Interviewer: The target is a DUF1033 family protein from Macrococcus armenti: MFEVVTIRTEYEGWWLFDDLWESVTDYQCFSSIQSAELYYMKRLEKLRERYKNEQIGKYNIHAFYNNCELEYCEDCGEDVQIFHSLIVFKDKKAYNMPF

The starting binder is: QTAEEEEAEEVIFRFYRHWLRKLKRGKLTLEEVIEEFREAIQSLLEEEEFQSPGVRRFILREAEKYIEQFRKIAAQ

In silico complex, binder last:
Amino acid sequence: MFEVVTIRTEYEGWWLFDDLWESVTDYQCFSSIQSAELYYMKRLEKLRERYKNEQIGKYNIHAFYNNCELEYCEDCGEDVQIFHSLIVFKDKKAYNMPF
Amino acid sequence: QTAEEEEAEEVIFRFYRHWLRKLKRGKLTLEEVIEEFREAIQSLLEEEEFQSPGVRRFILREAEKYIEQFRKIAAQ
């Protein structure tokens, strides 16, 4: 089972913190890698249209952001950068999608 | 301060924020926060861009400063 997931967090998604599922903003699952790849490429295109900045990290996970999208963190007393990260899971494990 | 140290510092601070929230919200004990934070720092030390001895020493030093912050906060 392949899951194509977008999360909205105060960190780059490739750190895969255990509470990431609480931050899901887009989700689709597929039985085939081919269908997952098609959706993944569509998501990449959409995210690149919406966000000006893109970083690629562990597991080839893409994190997107706009410098002006900040949230005040009451626990730490400062504004924090918001990231939107596209992650693929295969059987609940991070799956390294080619480019 | 080098470019690698600046980059590491930003990531370490993001880690600190993550576990600070768990500590303040009572999701984890102080001991659990320190243990998980140290595990995350070990994962960071495995990144290719942070392999020089000076950068690794910097990362470990910064991490210990944040661990002391966790202790101070838990003591309040």
């Amino acid at each position: 089972m392949f899951e194509v997931v977008t999360i909205r967090t105060e960190y780059e998604g490739w750190w895969l913190f255990d509470d990431l599922w609480e931050s899901v903003t887009d989700y689709q699952c597929f039985s085939s890698i081919q269908s997952a790849e098609l959706y993944y490429m569509k998501r990449l295109e959409k995210l690149r249209e919406r966000y000006k900045n893109e970083q690629i990290g562990k597991y080839n996970i893409h994190a997107f952001y706009n410098n002006c999208e900040l949230e005040y963190c009451e626990d730490c007393g400062e504004d924090v950068q918001i990231f939107h990260s596209l992650i693929v899971f295969k059987d609940k494990k991070a799956y390294n999608m080619p480019f | 301060q080098t470019a690698e140290e600046e980059e590491a510092e930003e990531v370490i601070f993001r880690f600190y924020r993550h576990w600070l929230r768990k500590l303040k919200r009572g999701k984890l004990t102080l001991e659990e926060v320190i243990e998980e934070f140290r595990e995350a720092i070990q994962s960071l030390l495995e990144e290719e861009e942070f392999q020089s001895p000076g950068v690794r020493r910097f990362i470990l030093r910064e991490a210990e400063k944040y661990i002391e912050q966790f202790r101070k906060i838990a003591a309040q």

Designer: Every structure and every shift in binding discussed here is computed from modelled interfaces, not measured.

Interviewer: What happens with Phe15→Ile and Leu20→Tyr, in the binder's first helix?

Designer: This mutant is a much poorer predicted binder. Phe15 lay against the target's Trp15 and Phe17, while Leu20 only grazed its Asp75. The mutant cannot be placed reliably. Losing an aromatic ring among aromatic partners is a plausible cause, but the two changes cannot be separated.

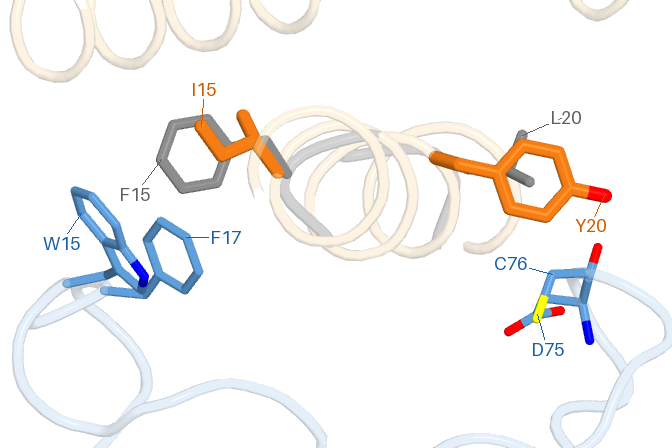
Phe15→Ile and Leu20→Tyr overlaid on the earlier pose, with old side chains gray, new ones orange, and target Trp15, Phe17, Asp75 and Cys76 blue. Throughout, dashed lines are the polar contacts of just the one model drawn; the text counts only contacts that most of the models share.

Interviewer: And Arg21→Lys in that helix, with Glu47→Met in a loop?

Designer: Predicted affinity rises, and this becomes the current lead. Lys21 keeps arginine's salt bridge to target Glu10 and still touches Asp75, though without that second bridge. Position 47 trades a salt bridge with target Lys58 for contact with Trp15. Flexible, nonpolar methionine suits an indole ring, but either change could account for the gain.

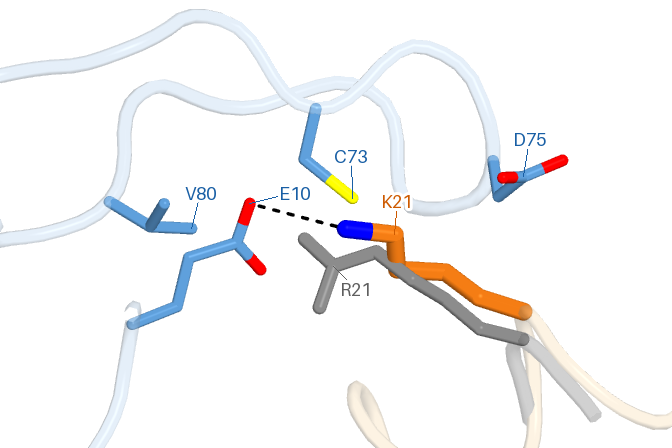
Arg21→Lys with target Glu10, Cys73, Asp75 and Val80.

Interviewer: What about Lys21→Ile with Arg25→Asn?

Designer: Together they are predicted to be very harmful. The first-helix salt bridges from Lys21 to target Glu10 and from Arg25 to target Asp75 disappear, as does Lys24's hydrogen bond to the Asp75 backbone. New contacts elsewhere do not compensate, suggesting that these acidic loops favor long, positive side chains.

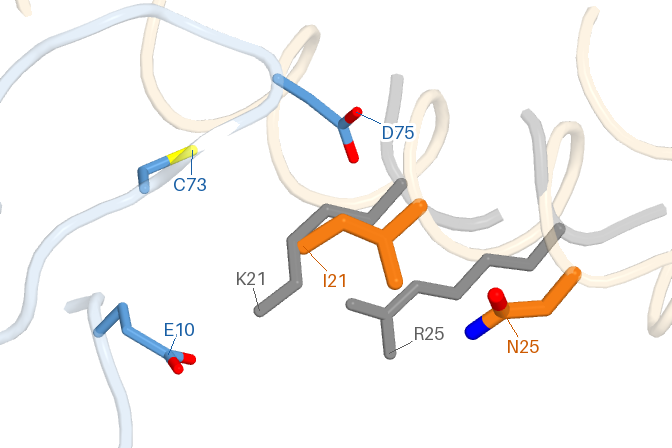
Lys21→Ile and Arg25→Asn with target Glu10, Cys73 and Asp75.

Interviewer: How does His18→Phe fare, midway along the first helix?

Designer: Predicted affinity falls. Like histidine, phenylalanine touches target Tyr11 and Phe17, and it also reaches Asp19. However, binder Lys22 loses its salt bridge to Asp19, and Leu20 leaves target Cys76. A nonpolar ring may be a poor neighbor for that carboxylate.

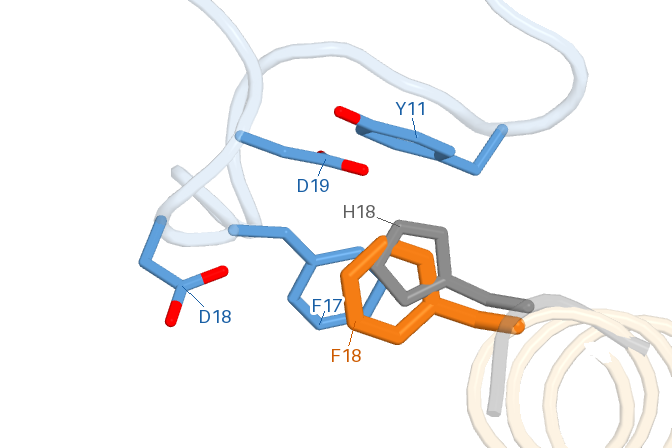
His18→Phe with target Tyr11, Phe17, Asp18 and Asp19.

Interviewer: What does Met47→Trp do?

Designer: It makes a far poorer predicted binder. Methionine rested on target Trp15, whereas the mutant has no dependable docked arrangement. A rigid double ring may not fit where a flexible chain does.

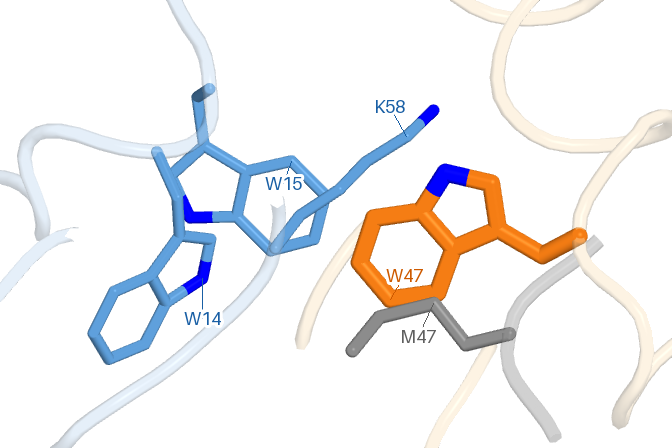
Met47→Trp with target Trp14, Trp15 and Lys58.

Interviewer: And Arg17→Pro with Trp19→Tyr?

Designer: Predicted affinity drops sharply. Arg17 hydrogen-bonded to the backbone of target Glu10, paired with Glu78, and touched Cys76 and Val80. Trp19 met target Phe17. No trustworthy complex emerges for the mutant. Proline removes the charge and probably distorts the first helix, although the smaller ring at 19 could contribute.

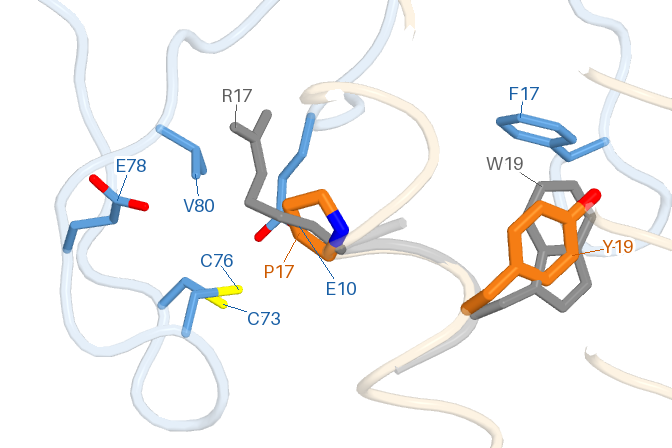
Arg17→Pro and Trp19→Tyr with target Glu10, Phe17, Cys73, Cys76, Glu78 and Val80.

Interviewer: What about Lys24→Glu, late in the first helix?

Designer: That is predicted to be harmful. Lysine lay along target Asp75 and hydrogen-bonded to its backbone. Glutamate gives that up and brings a negative charge close to the aspartate, so repulsion is a likely reason.

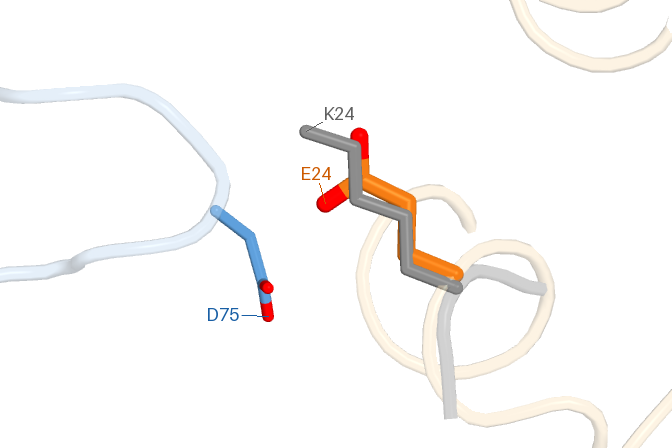
Lys24→Glu with target Asp75.

Interviewer: How does Ser43→Trp do, in the second helix?

Designer: It is a much poorer predicted binder. The small serine sat against target Trp15, and with tryptophan the binder's position becomes uncertain. There may be too little room.

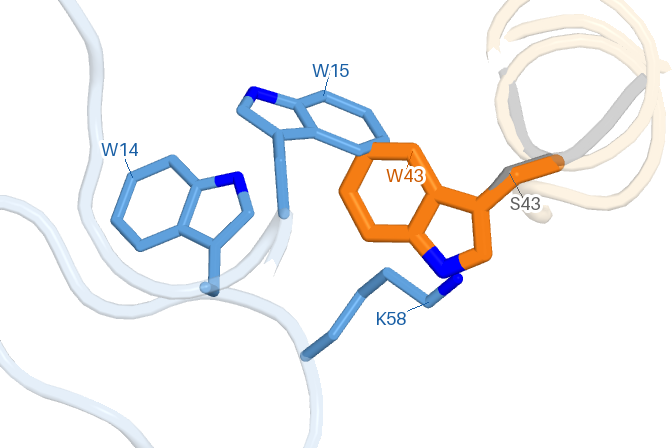
Ser43→Trp overlaid on the earlier pose, with target Trp14, Trp15 and Lys58.

Interviewer: And His18→Tyr?

Designer: This is a better predicted binder and becomes the current lead. Tyrosine keeps the contacts with target Tyr11 and Phe17 and adds a hydrogen bond to Asp19, while binder Arg14 gains contact with Tyr11. Leu20 leaves target Cys76, as it did with phenylalanine. Since the two rings differ only by a hydroxyl, that group probably makes the difference.

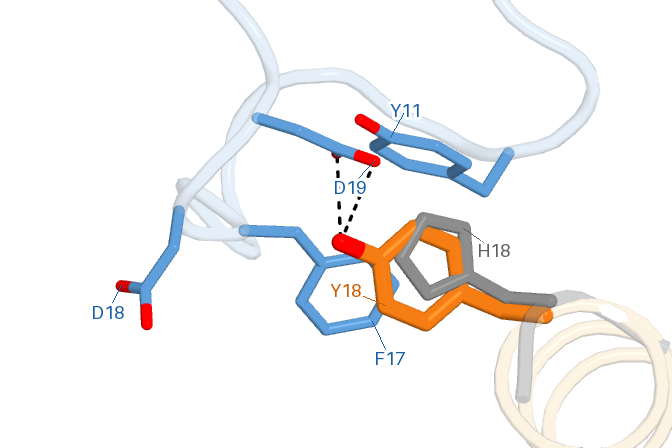
His18→Tyr with target Tyr11, Phe17, Asp18 and Asp19.

Interviewer: What happens with Ser43→Thr?

Designer: Predicted affinity falls. Serine fitted against target Trp15, but threonine only brushes it and Lys58, and neighboring binder Leu44 loses its own Trp15 contact. Together with the tryptophan result, this suggests a tight spot where even an extra methyl interferes.

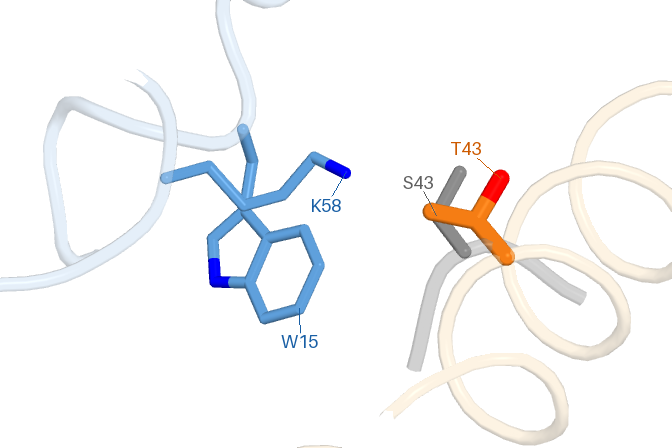
Ser43→Thr with target Trp15 and Lys58.

Interviewer: What about Gln1→Asn at the binder's tip, with Glu36→Gln in the second helix?

Designer: The pair is predicted to be harmless but brings no clear gain, so the current lead stays. Position 1 makes no lasting target contact either way. Gln36 removes a negative charge near target Asp18, and binder Glu46 gains a salt bridge to target Lys58. Both look favorable, so the contacts do not explain the flat result.

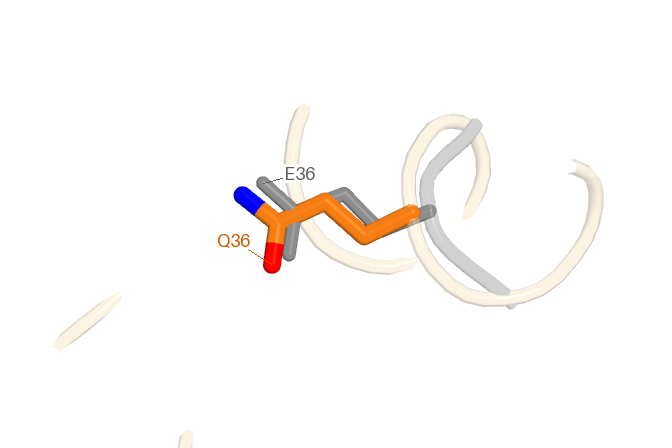
Glu36→Gln, with no target residue near enough to be drawn.

Interviewer: And Lys22→Thr, in the first helix?

Designer: The change is predicted to be very harmful. Short, neutral threonine loses lysine's salt bridge to target Asp19. Binder Lys21, Lys24 and Arg25 also lose contacts with target Asp75, though Lys24 gains a salt bridge there. Lys22 may help position this whole stretch of helix.

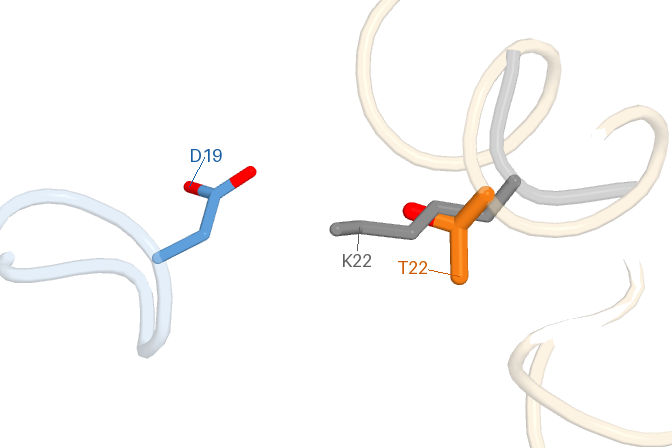
Lys22→Thr with target Asp19.

Interviewer: How does Tyr18→Met compare?

Designer: Predicted affinity falls steeply. Methionine still touches target Tyr11 and Phe17 but loses Asp19, including the hydrogen bond. Histidine and tyrosine both outperform phenylalanine, and methionine does badly, so this position seems to favor a ring with a polar group.

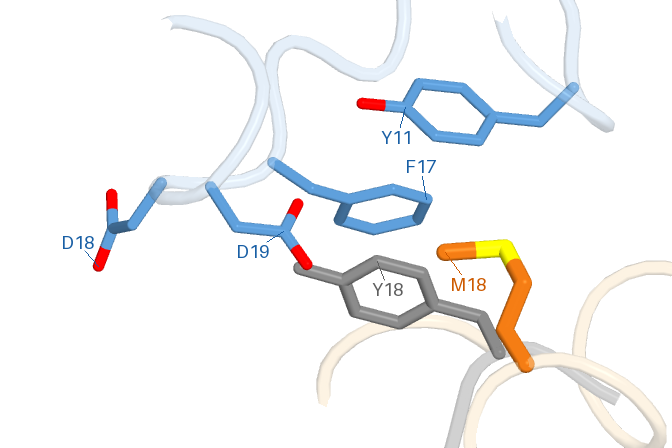
Tyr18→Met with target Tyr11, Phe17, Asp18 and Asp19.

Interviewer: What does Arg14→His do?

Designer: It gives a much poorer predicted binder. From the first helix, arginine lay against target Tyr11 and Phe83 and formed a salt bridge with Glu12. The mutant's placement is too uncertain to read contacts from, but histidine, shorter and mostly neutral, probably cannot fill both roles.

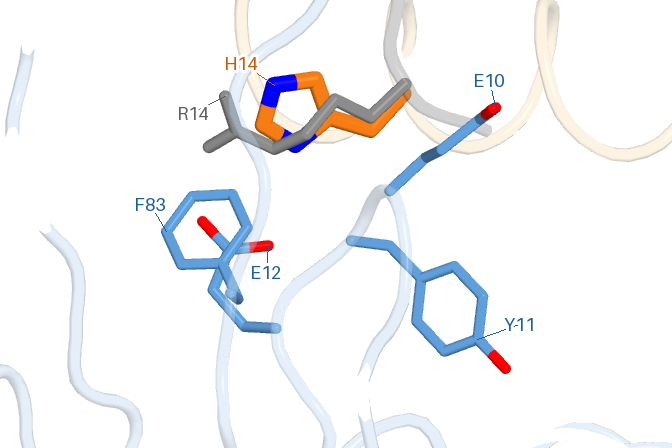
Arg14→His with target Glu10, Tyr11, Glu12 and Phe83.

Interviewer: And Leu44→Gly, in the second helix?

Designer: Predicted affinity drops a long way. Leucine covered part of target Trp15, which glycine hardly reaches. Binder Ser43 gains a hydrogen bond to target Lys58, but that apparently cannot replace the nonpolar contact. Glycine may also loosen the helix.

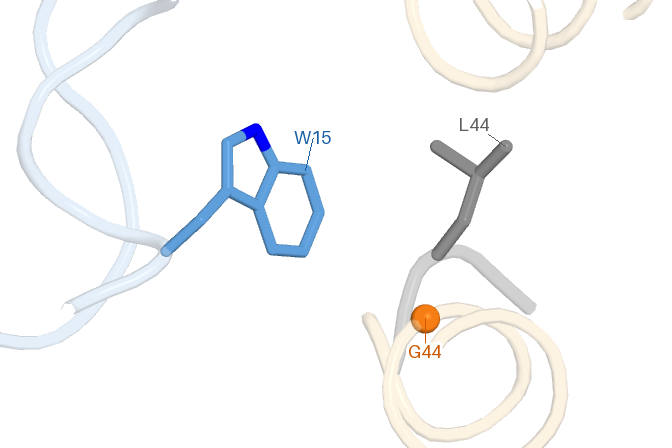
Leu44→Gly with target Trp15.

Interviewer: What about Phe13→Gln, in the first helix?

Designer: This is a far better predicted binder and becomes the current lead. Phenylalanine pressed against target Glu78, while glutamine makes no persistent target contact. Binder Arg17 now forms a salt bridge with Glu78, Arg14 gains contact with target Glu12, and Leu20 returns to target Cys76. Removing a bulky nonpolar ring may free the carboxylate and let the helix settle. Arg17 made that bridge in an earlier design with Phe13 present, though, so the bridge may not be the whole explanation.

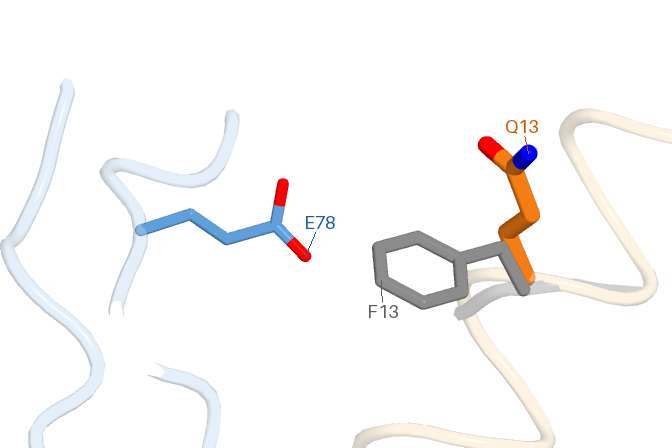
Phe13→Gln with target Glu78.

Interviewer: Which design comes out best overall?

Designer: That mutant, which carries Phe13→Gln, His18→Tyr, Arg21→Lys and Glu47→Met. It has a confidently modelled interface and is a far better predicted binder than the start: QTAEEEEAEEVIQRFYRYWLKKLKRGKLTLEEVIEEFREAIQSLLEMEEFQSPGVRRFILREAEKYIEQFRKIAAQ

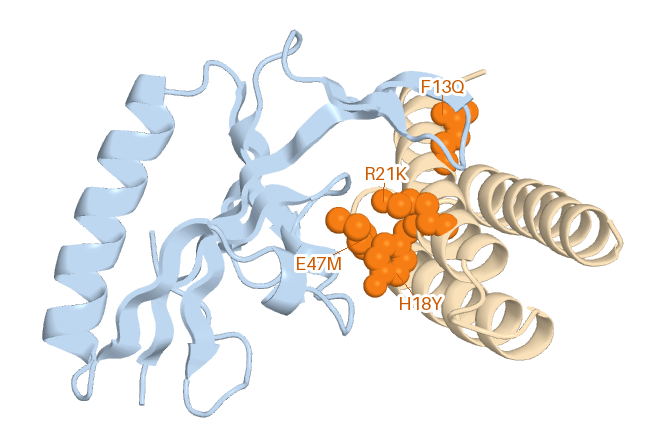
The final complex, with the target pale blue, the binder pale orange, and side chains that differ from the start as orange spheres.

Interviewer: So what does this target want from a binder?

Designer: The predictions favor nonpolar cover for the target's Trp15 and Phe17, supplied by binder Val11, Phe15, Trp19, Leu44 and Met47, with a small serine at 43. Val11 was never varied, and Phe15 and Trp19 only alongside other changes, so their case rests mostly on contacts.

They also favor long, positive side chains facing the target's acids: Arg14 for Glu12, Arg17 for Glu78, Lys21 for Glu10, Lys22 for Asp19, and Lys24 and Arg25 for Asp75. Tyrosine suits binder position 18, meeting aromatic rings while hydrogen-bonding to target Asp19, and glutamine suits 13 better than phenylalanine.

They argue against extra bulk at binder positions 43 and 47, glycine at 44, a nonpolar side chain at 18, a negative charge beside target Asp75, stripping away the positive charges, and probably proline in the first helix.